Designing an antibody Fv against a mycobacterial AMP-binding enzyme C-terminal domain-containing protein

Target sequence: MIVRGGFKIAPETVVRVLRGHEAVADAAVAGIPDQRLGQIPVAGVELRAGASTTPDKLREHCRSTLTPYEVPAEIYIVDKLPRGAALKIDRRQLIAMLESRRKEPRCARRNMSGNH

Starting Fv, with heavy (H:) and light (L:) chains each numbered sequentially: VH: EVQLVESGGGLVQPGGSLRLSCAASGYTDEIGAIHWVRQAPGKGLEWIGGIDTDVDAAIFSPKFKGRFTISADTSKNTAYLQMNSLRAEDTAVYYCARVSNVGGFAYWGQGTLVTVSS VL: DIQMTQSPSSLSASVGDRVTITCRASSSIDDDSLHWYQQKPGKAPKLLIYSASNLQSGVPSRFSGSRSGTDFTLTISSLQPEDFATYYCQQNDNLYTFGQGTKVEIK

Predicted starting complex, target first:
Amino acid sequence: MIVRGGFKIAPETVVRVLRGHEAVADAAVAGIPDQRLGQIPVAGVELRAGASTTPDKLREHCRSTLTPYEVPAEIYIVDKLPRGAALKIDRRQLIAMLESRRKEPRCARRNMSGNH
Amino acid sequence: EVQLVESGGGLVQPGGSLRLSCAASGYTDEIGAIHWVRQAPGKGLEWIGGIDTDVDAAIFSPKFKGRFTISADTSKNTAYLQMNSLRAEDTAVYYCARVSNVGGFAYWGQGTLVTVSS
Amino acid sequence: DIQMTQSPSSLSASVGDRVTITCRASSSIDDDSLHWYQQKPGKAPKLLIYSASNLQSGVPSRFSGSRSGTDFTLTISSLQPEDFATYYCQQNDNLYTFGQGTKVEIK
């Protein structure tokens, strides 16, 4: 459960909506610490082969279904989401990846996987 | 130092309206979310609702939906509680509060008294 | 939606006593969604315990929080003169709900 400004967000609800986008192969969402709001929902997204989209277009897709509080504050398009031995999303590694991505210069992320 | 200050309380007739303000000061960043909680004289605490100022959206206790609205002006670091169709049972001290990054309402204003009476 | 029932509604105790206040949730809630507050007359509430068992900064170690099932407990191990107040629990698992309060009085 993610708590944004005192409002509870179910990560699985956000993941389901993100996976509903035609360009999205998989998605994961975590609560990331935020100085102003306590936590914010941040997403990592793997694209389908040959697909192209942007974080802004993915957030707009979320707005059509989710409440304003549930829309990911940030979305990162990544080559690969962190998975454990059972191929399930590893939450600790996910949080570490997302925190690291938030600190990177934008050009270093290669979040334009549709260009590959 | 974080400080929240409520204002706009006072005496109002039944059926009347009143707007309360919650001004934040001493912040290094803009306010993120503000909640309103009231307490009738001699009674317990009652959550009214809250607003997330980044997305300008509010959520209310079902009891208050329709009569009360919550808004914010981030340029003034201020949240507002608009109360309409006031009744005697709305007489209370009204607090604004902010959730900490570790949970719970860690920051509270001093409260402002609203008295609804003929 | 989720009701929080505190017991007792009031209690009398002496300095040095161990005081226990219980808050029961009407349905299961997460530990990170239960908080405790102290309020003195004419003052705003003060956060004591967040997420069921964590002391807020500046709160003395004589305060502690625990859980058993849907029952959450605030304990004051050795009551001090400044602890005579009203105590509230509050959940935020689904919207926000406070318990009705427990007044701790001297004697």

All structures and binding changes described here were predicted, not measured.

1. The first candidate carried L:Y96F, in CDR-L3, and predicted binding was improved. The tyrosine had rested against the target's G6 and hydrogen-bonded to its backbone. Phenylalanine lost that bond but touched both G6 and F7, while L:N92 picked up a bond to the G6 backbone and L:D93 gained packing against the target's K8. A nonpolar ring probably suited the neighbouring F7. This candidate became the incumbent.

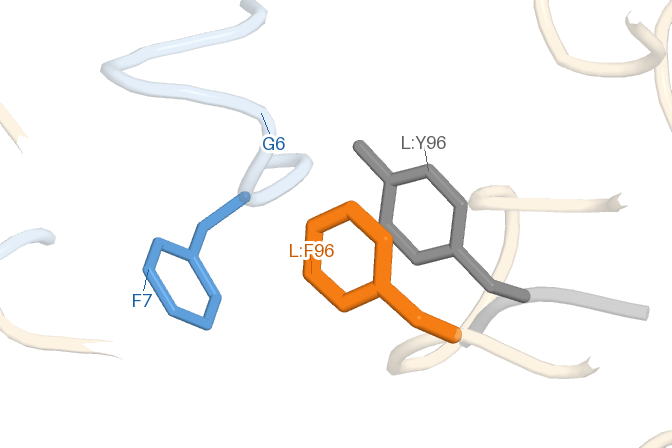
L:Y96F beside target G6 and F7, with the old side chain in gray, the new one in orange and target residues in blue. Here and below, any dashes link polar atoms that lie close in one sampled model; only those that persist from model to model count as bonds in the text.

2. H:A33G, in CDR-H1, was predicted to be severely damaging. The alanine had sat against the target's G5, and without its methyl group the complex could not be modelled reliably. Glycine may have left a gap or loosened the loop, but there were no trustworthy contacts to check. Alanine stayed.

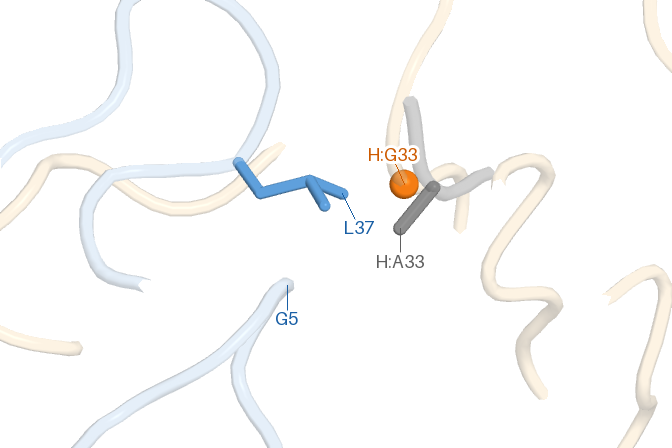
H:A33G with target G5 and L37.

3. Combining H:V55A in CDR-H2 with L:F96G was expected to hurt, and neither was kept. The alanine still reached the target's P68, as valine had, and also touched Y69. The glycine, however, lost hold of G6 and F7. Framework residue H:W47 also left F7, and L:N92 lost its bond to G6. Removing the ring seemed the likelier cause, although the pair could not be separated.

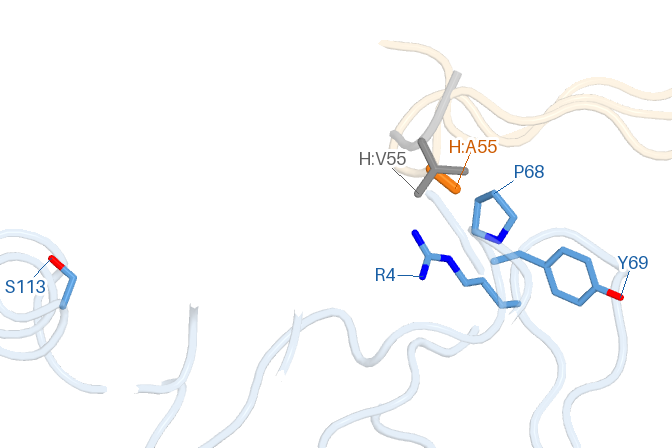
H:V55A with target R4, P68 and Y69.

4. H:A57F, in CDR-H2, was predicted to be advantageous. Alanine had touched only P68 in the incumbent, whereas phenylalanine covered both P68 and Y69. H:V55 also gained contact with Y69, though H:T53 lost a hydrogen bond to the target's R36. Proline and tyrosine offer good surfaces for an aromatic ring, which plausibly explained the gain. The change was carried forward.

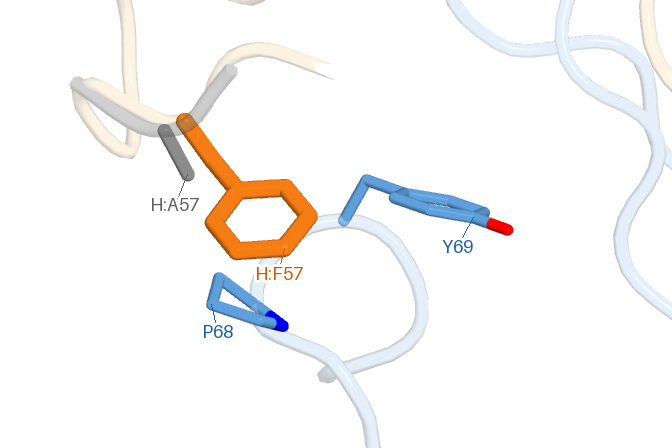
H:A57F with target P68 and Y69.

5. With L:N92T, in CDR-L3, predicted binding was about unchanged. Asparagine's hydrogen bond to the G6 backbone disappeared, and threonine merely grazed K8. Elsewhere, H:T53 bonded to R36 and H:R98 to the backbone of the target's Q35, perhaps offsetting the loss. The incumbent stood.

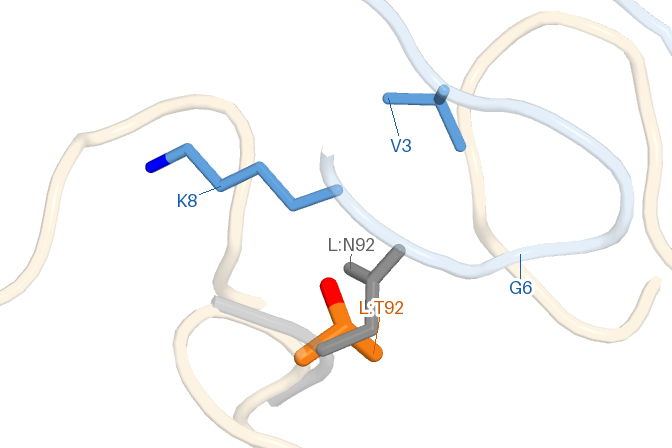
L:N92T with target V3, G6 and K8.

6. H:E30S, in CDR-H1, was predicted to be harmless. Glutamate had hydrogen-bonded to R36 through its own backbone. Serine preserved that bond and added one from its side chain, with no evident benefit, suggesting that the side chain mattered little here. It was not adopted.

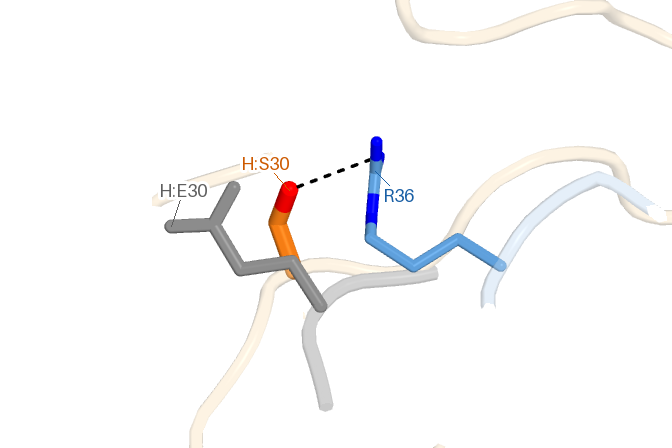
H:E30S with target R36.

7. The predicted effect of L:F96V was negative. Valine made no lasting contact where phenylalanine had met G6 and F7. In addition, H:V55 lost Y69 and H:N101 lost the target's G38. Being hydrophobic was apparently not enough: like glycine earlier, valine seemed too short to replace the ring. Phenylalanine remained.

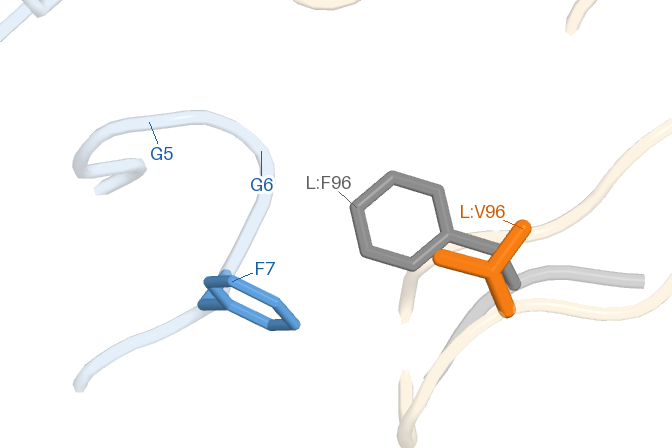
L:F96V with target G5, G6 and F7.

8. H:N101S, in CDR-H3, was expected to help. Both asparagine and serine lay against G38, and H:T53 regained its bond to R36. A smaller side chain may have fitted more comfortably against the glycine backbone, but the contacts gave no clear explanation. This became the incumbent.

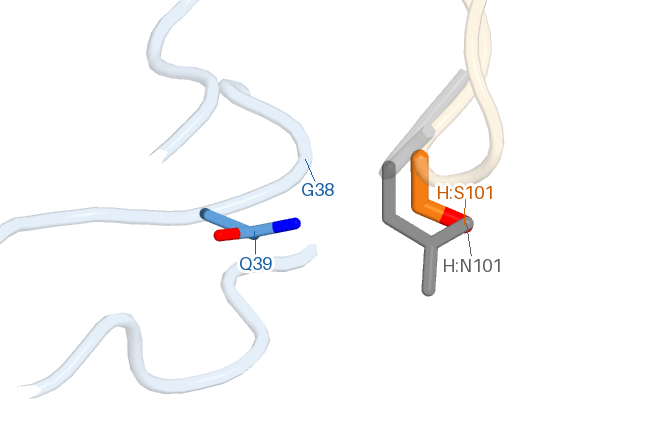
H:N101S with target G38 and Q39.

9. The next candidate paired H:F57Y with H:I59V, both in CDR-H2, and predicted binding was improved. Tyrosine still covered P68 and Y69, and valine, like isoleucine, touched F7 and Y69. One change added a hydroxyl and the other trimmed a carbon, but the unchanged partners did not reveal which mattered. Both were carried forward.

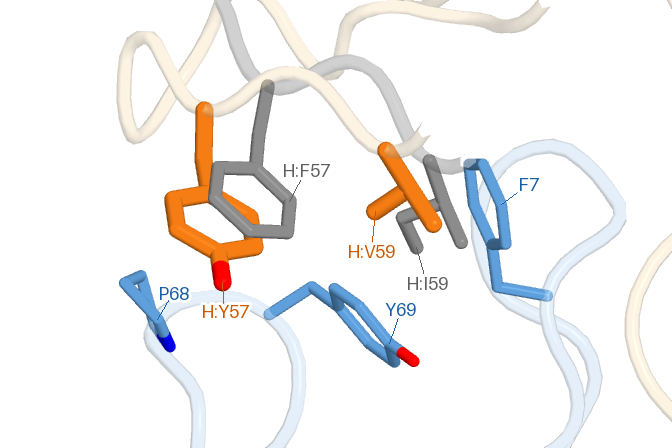
H:F57Y and H:I59V with target F7, P68 and Y69.

10. H:Y57Q was predicted to be very harmful. Glutamine kept P68 but lost Y69, and H:V55 lost Y69 too. This undid the coverage gained when the ring arrived, suggesting that a flexible, polar side chain was a poor match for this patch. Tyrosine stayed.

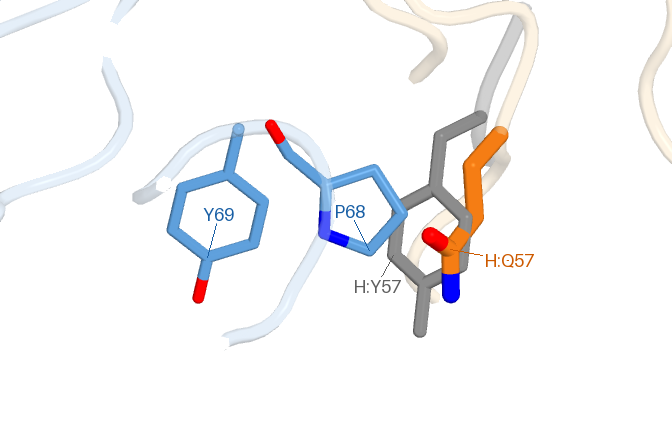
H:Y57Q with target P68 and Y69.

11. H:E30G was predicted to be tolerated. The backbone hydrogen bond to R36 gave way to a faint contact. Taken with the serine result, this implied that neither the negative charge nor that bond was essential. With nothing gained, the incumbent kept its glutamate.

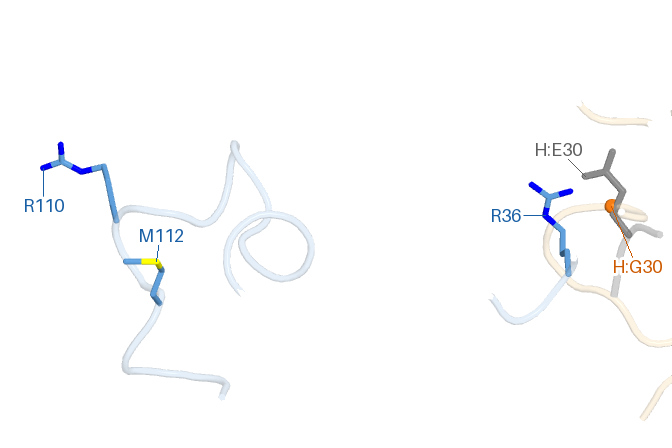
H:E30G with target R36, R110 and M112.

12. H:Y57F together with H:V99T, in CDR-H3, left predicted binding about the same. Phenylalanine retained P68 and Y69, and threonine, similar in shape to valine, retained G5 and G6. The tyrosine hydroxyl looked dispensable, unless the changes had cancelled each other. Neither was kept.

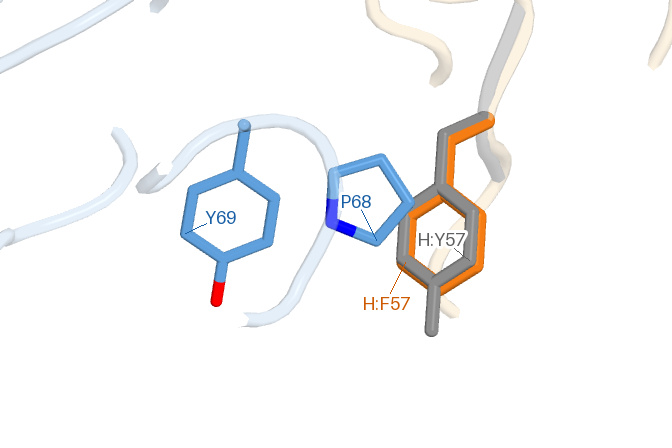
H:Y57F with target P68 and Y69.

13. H:Y57L with L:D93T, in CDR-L3, was expected to hurt badly, and the incumbent stood. Leucine still touched P68 and Y69, though without a flat aromatic face. Threonine only brushed K8, where aspartate had formed a salt bridge. The lost charge pair, the lost ring or both could have been responsible.

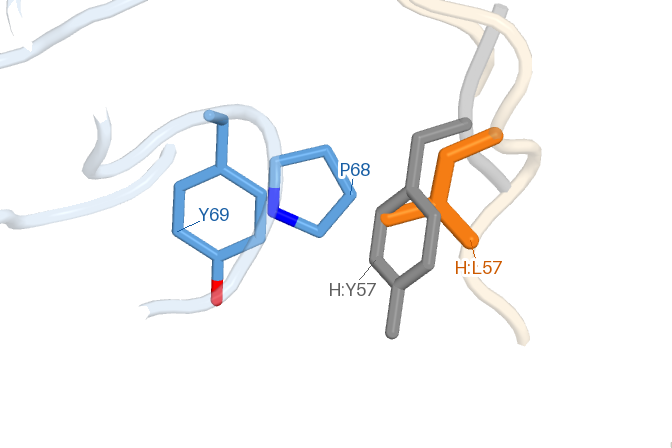
H:Y57L with target P68 and Y69.

14. The predicted effect of H:E30G with H:Y57F was neutral, and the pair was set aside. Glycine again lost the backbone bond to R36, while phenylalanine held P68 and Y69 and reached the target's T67. H:R98 lost its bond to Q35, and H:S101 left G38. Since H:E30G alone had made little difference, either aromatic residue appeared to serve at H:57.

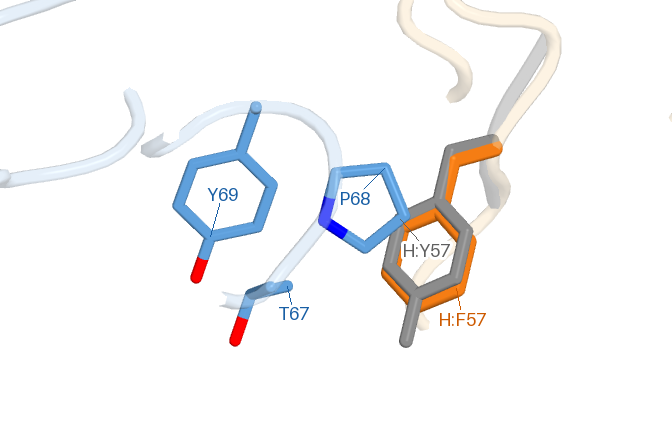
H:Y57F with target T67, P68 and Y69.

15. H:V99T alone was predicted to be harmless, and was not adopted. Threonine kept valine's contacts with G5 and G6 and added a hydrogen bond to the G6 backbone, which may only have repaid the cost of taking its hydroxyl out of water. This made cancellation in candidate 12 unlikely, and hinted that the gain in candidate 9 owed more to H:I59V, though that change was never tested alone.

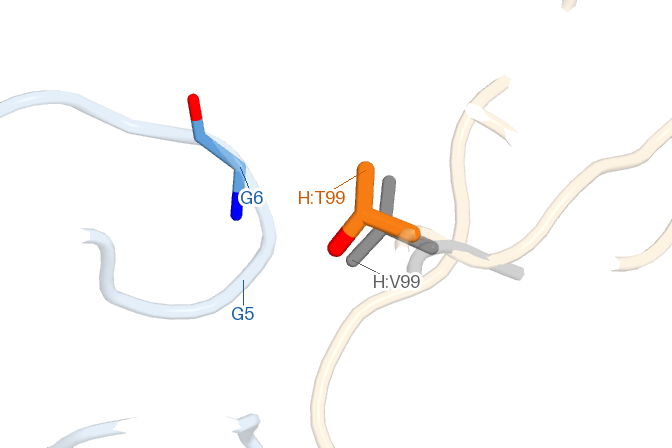
H:V99T with target G5 and G6.

16. H:D29Y, in CDR-H1, was predicted to be tolerated. Aspartate had lain against Q35 and R36, whereas tyrosine found no consistent partner. Those contacts apparently contributed little, and the added ring brought no benefit. The incumbent was retained.

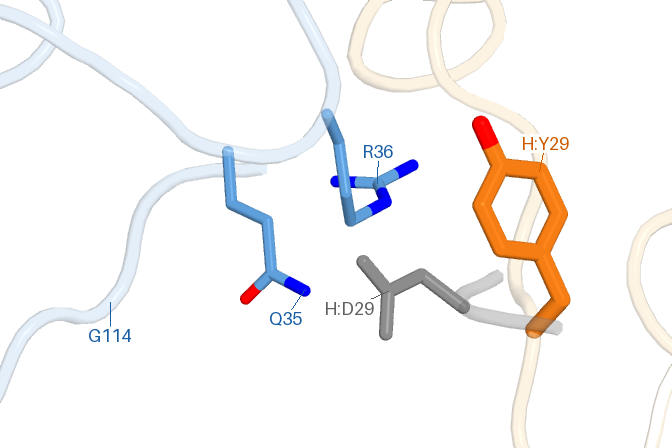
H:D29Y with target Q35, R36 and G114.

The best design was candidate 9, which differed from the start by L:Y96F, H:A57Y, H:I59V and H:N101S. It had a confidently modelled interface, and its predicted binding was greatly improved over the start.

Its sequence was: VH: EVQLVESGGGLVQPGGSLRLSCAASGYTDEIGAIHWVRQAPGKGLEWIGGIDTDVDYAVFSPKFKGRFTISADTSKNTAYLQMNSLRAEDTAVYYCARVSSVGGFAYWGQGTLVTVSS VL: DIQMTQSPSSLSASVGDRVTITCRASSSIDDDSLHWYQQKPGKAPKLLIYSASNLQSGVPSRFSGSRSGTDFTLTISSLQPEDFATYYCQQNDNLFTFGQGTKVEIK

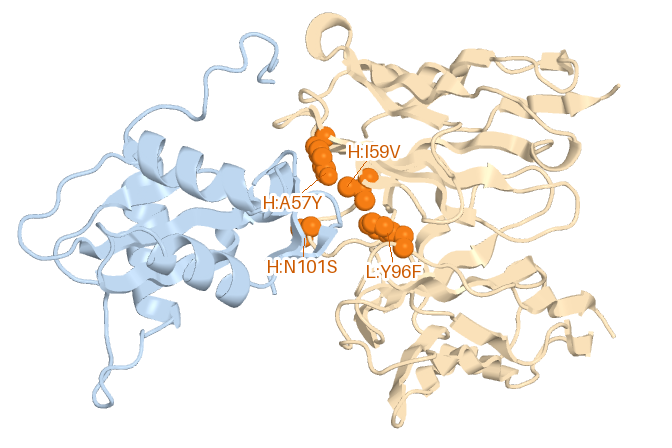
The whole final complex, with the target in pale blue, the binder in pale orange and side chains differing from the start as orange spheres.

For this target, the predictions favored aromatic rings in two places: phenylalanine at L:96 against the target's G6 and F7, and tyrosine or phenylalanine at H:57 against P68 and Y69. The best design also had valine at H:59 touching F7 and Y69. Opposite the target's glycines, the predictions favored small side chains, with alanine at H:33 facing G5 and serine at H:101 facing G38, while valine or threonine served at H:99.

Acidic residues met the target's positive charges in the model: H:D52 paired with R4, H:D54 with R36, and L:D30, L:D32 and L:D93 with K8. Keeping them seemed prudent, although none was tested alone. H:29, H:30 and L:92 accepted the replacements tried, and an extra hydrogen bond did not by itself improve predicted binding. The predictions argued against glycine at H:33, glutamine at H:57, a short side chain at L:96, and the combination of leucine at H:57 with threonine at L:93.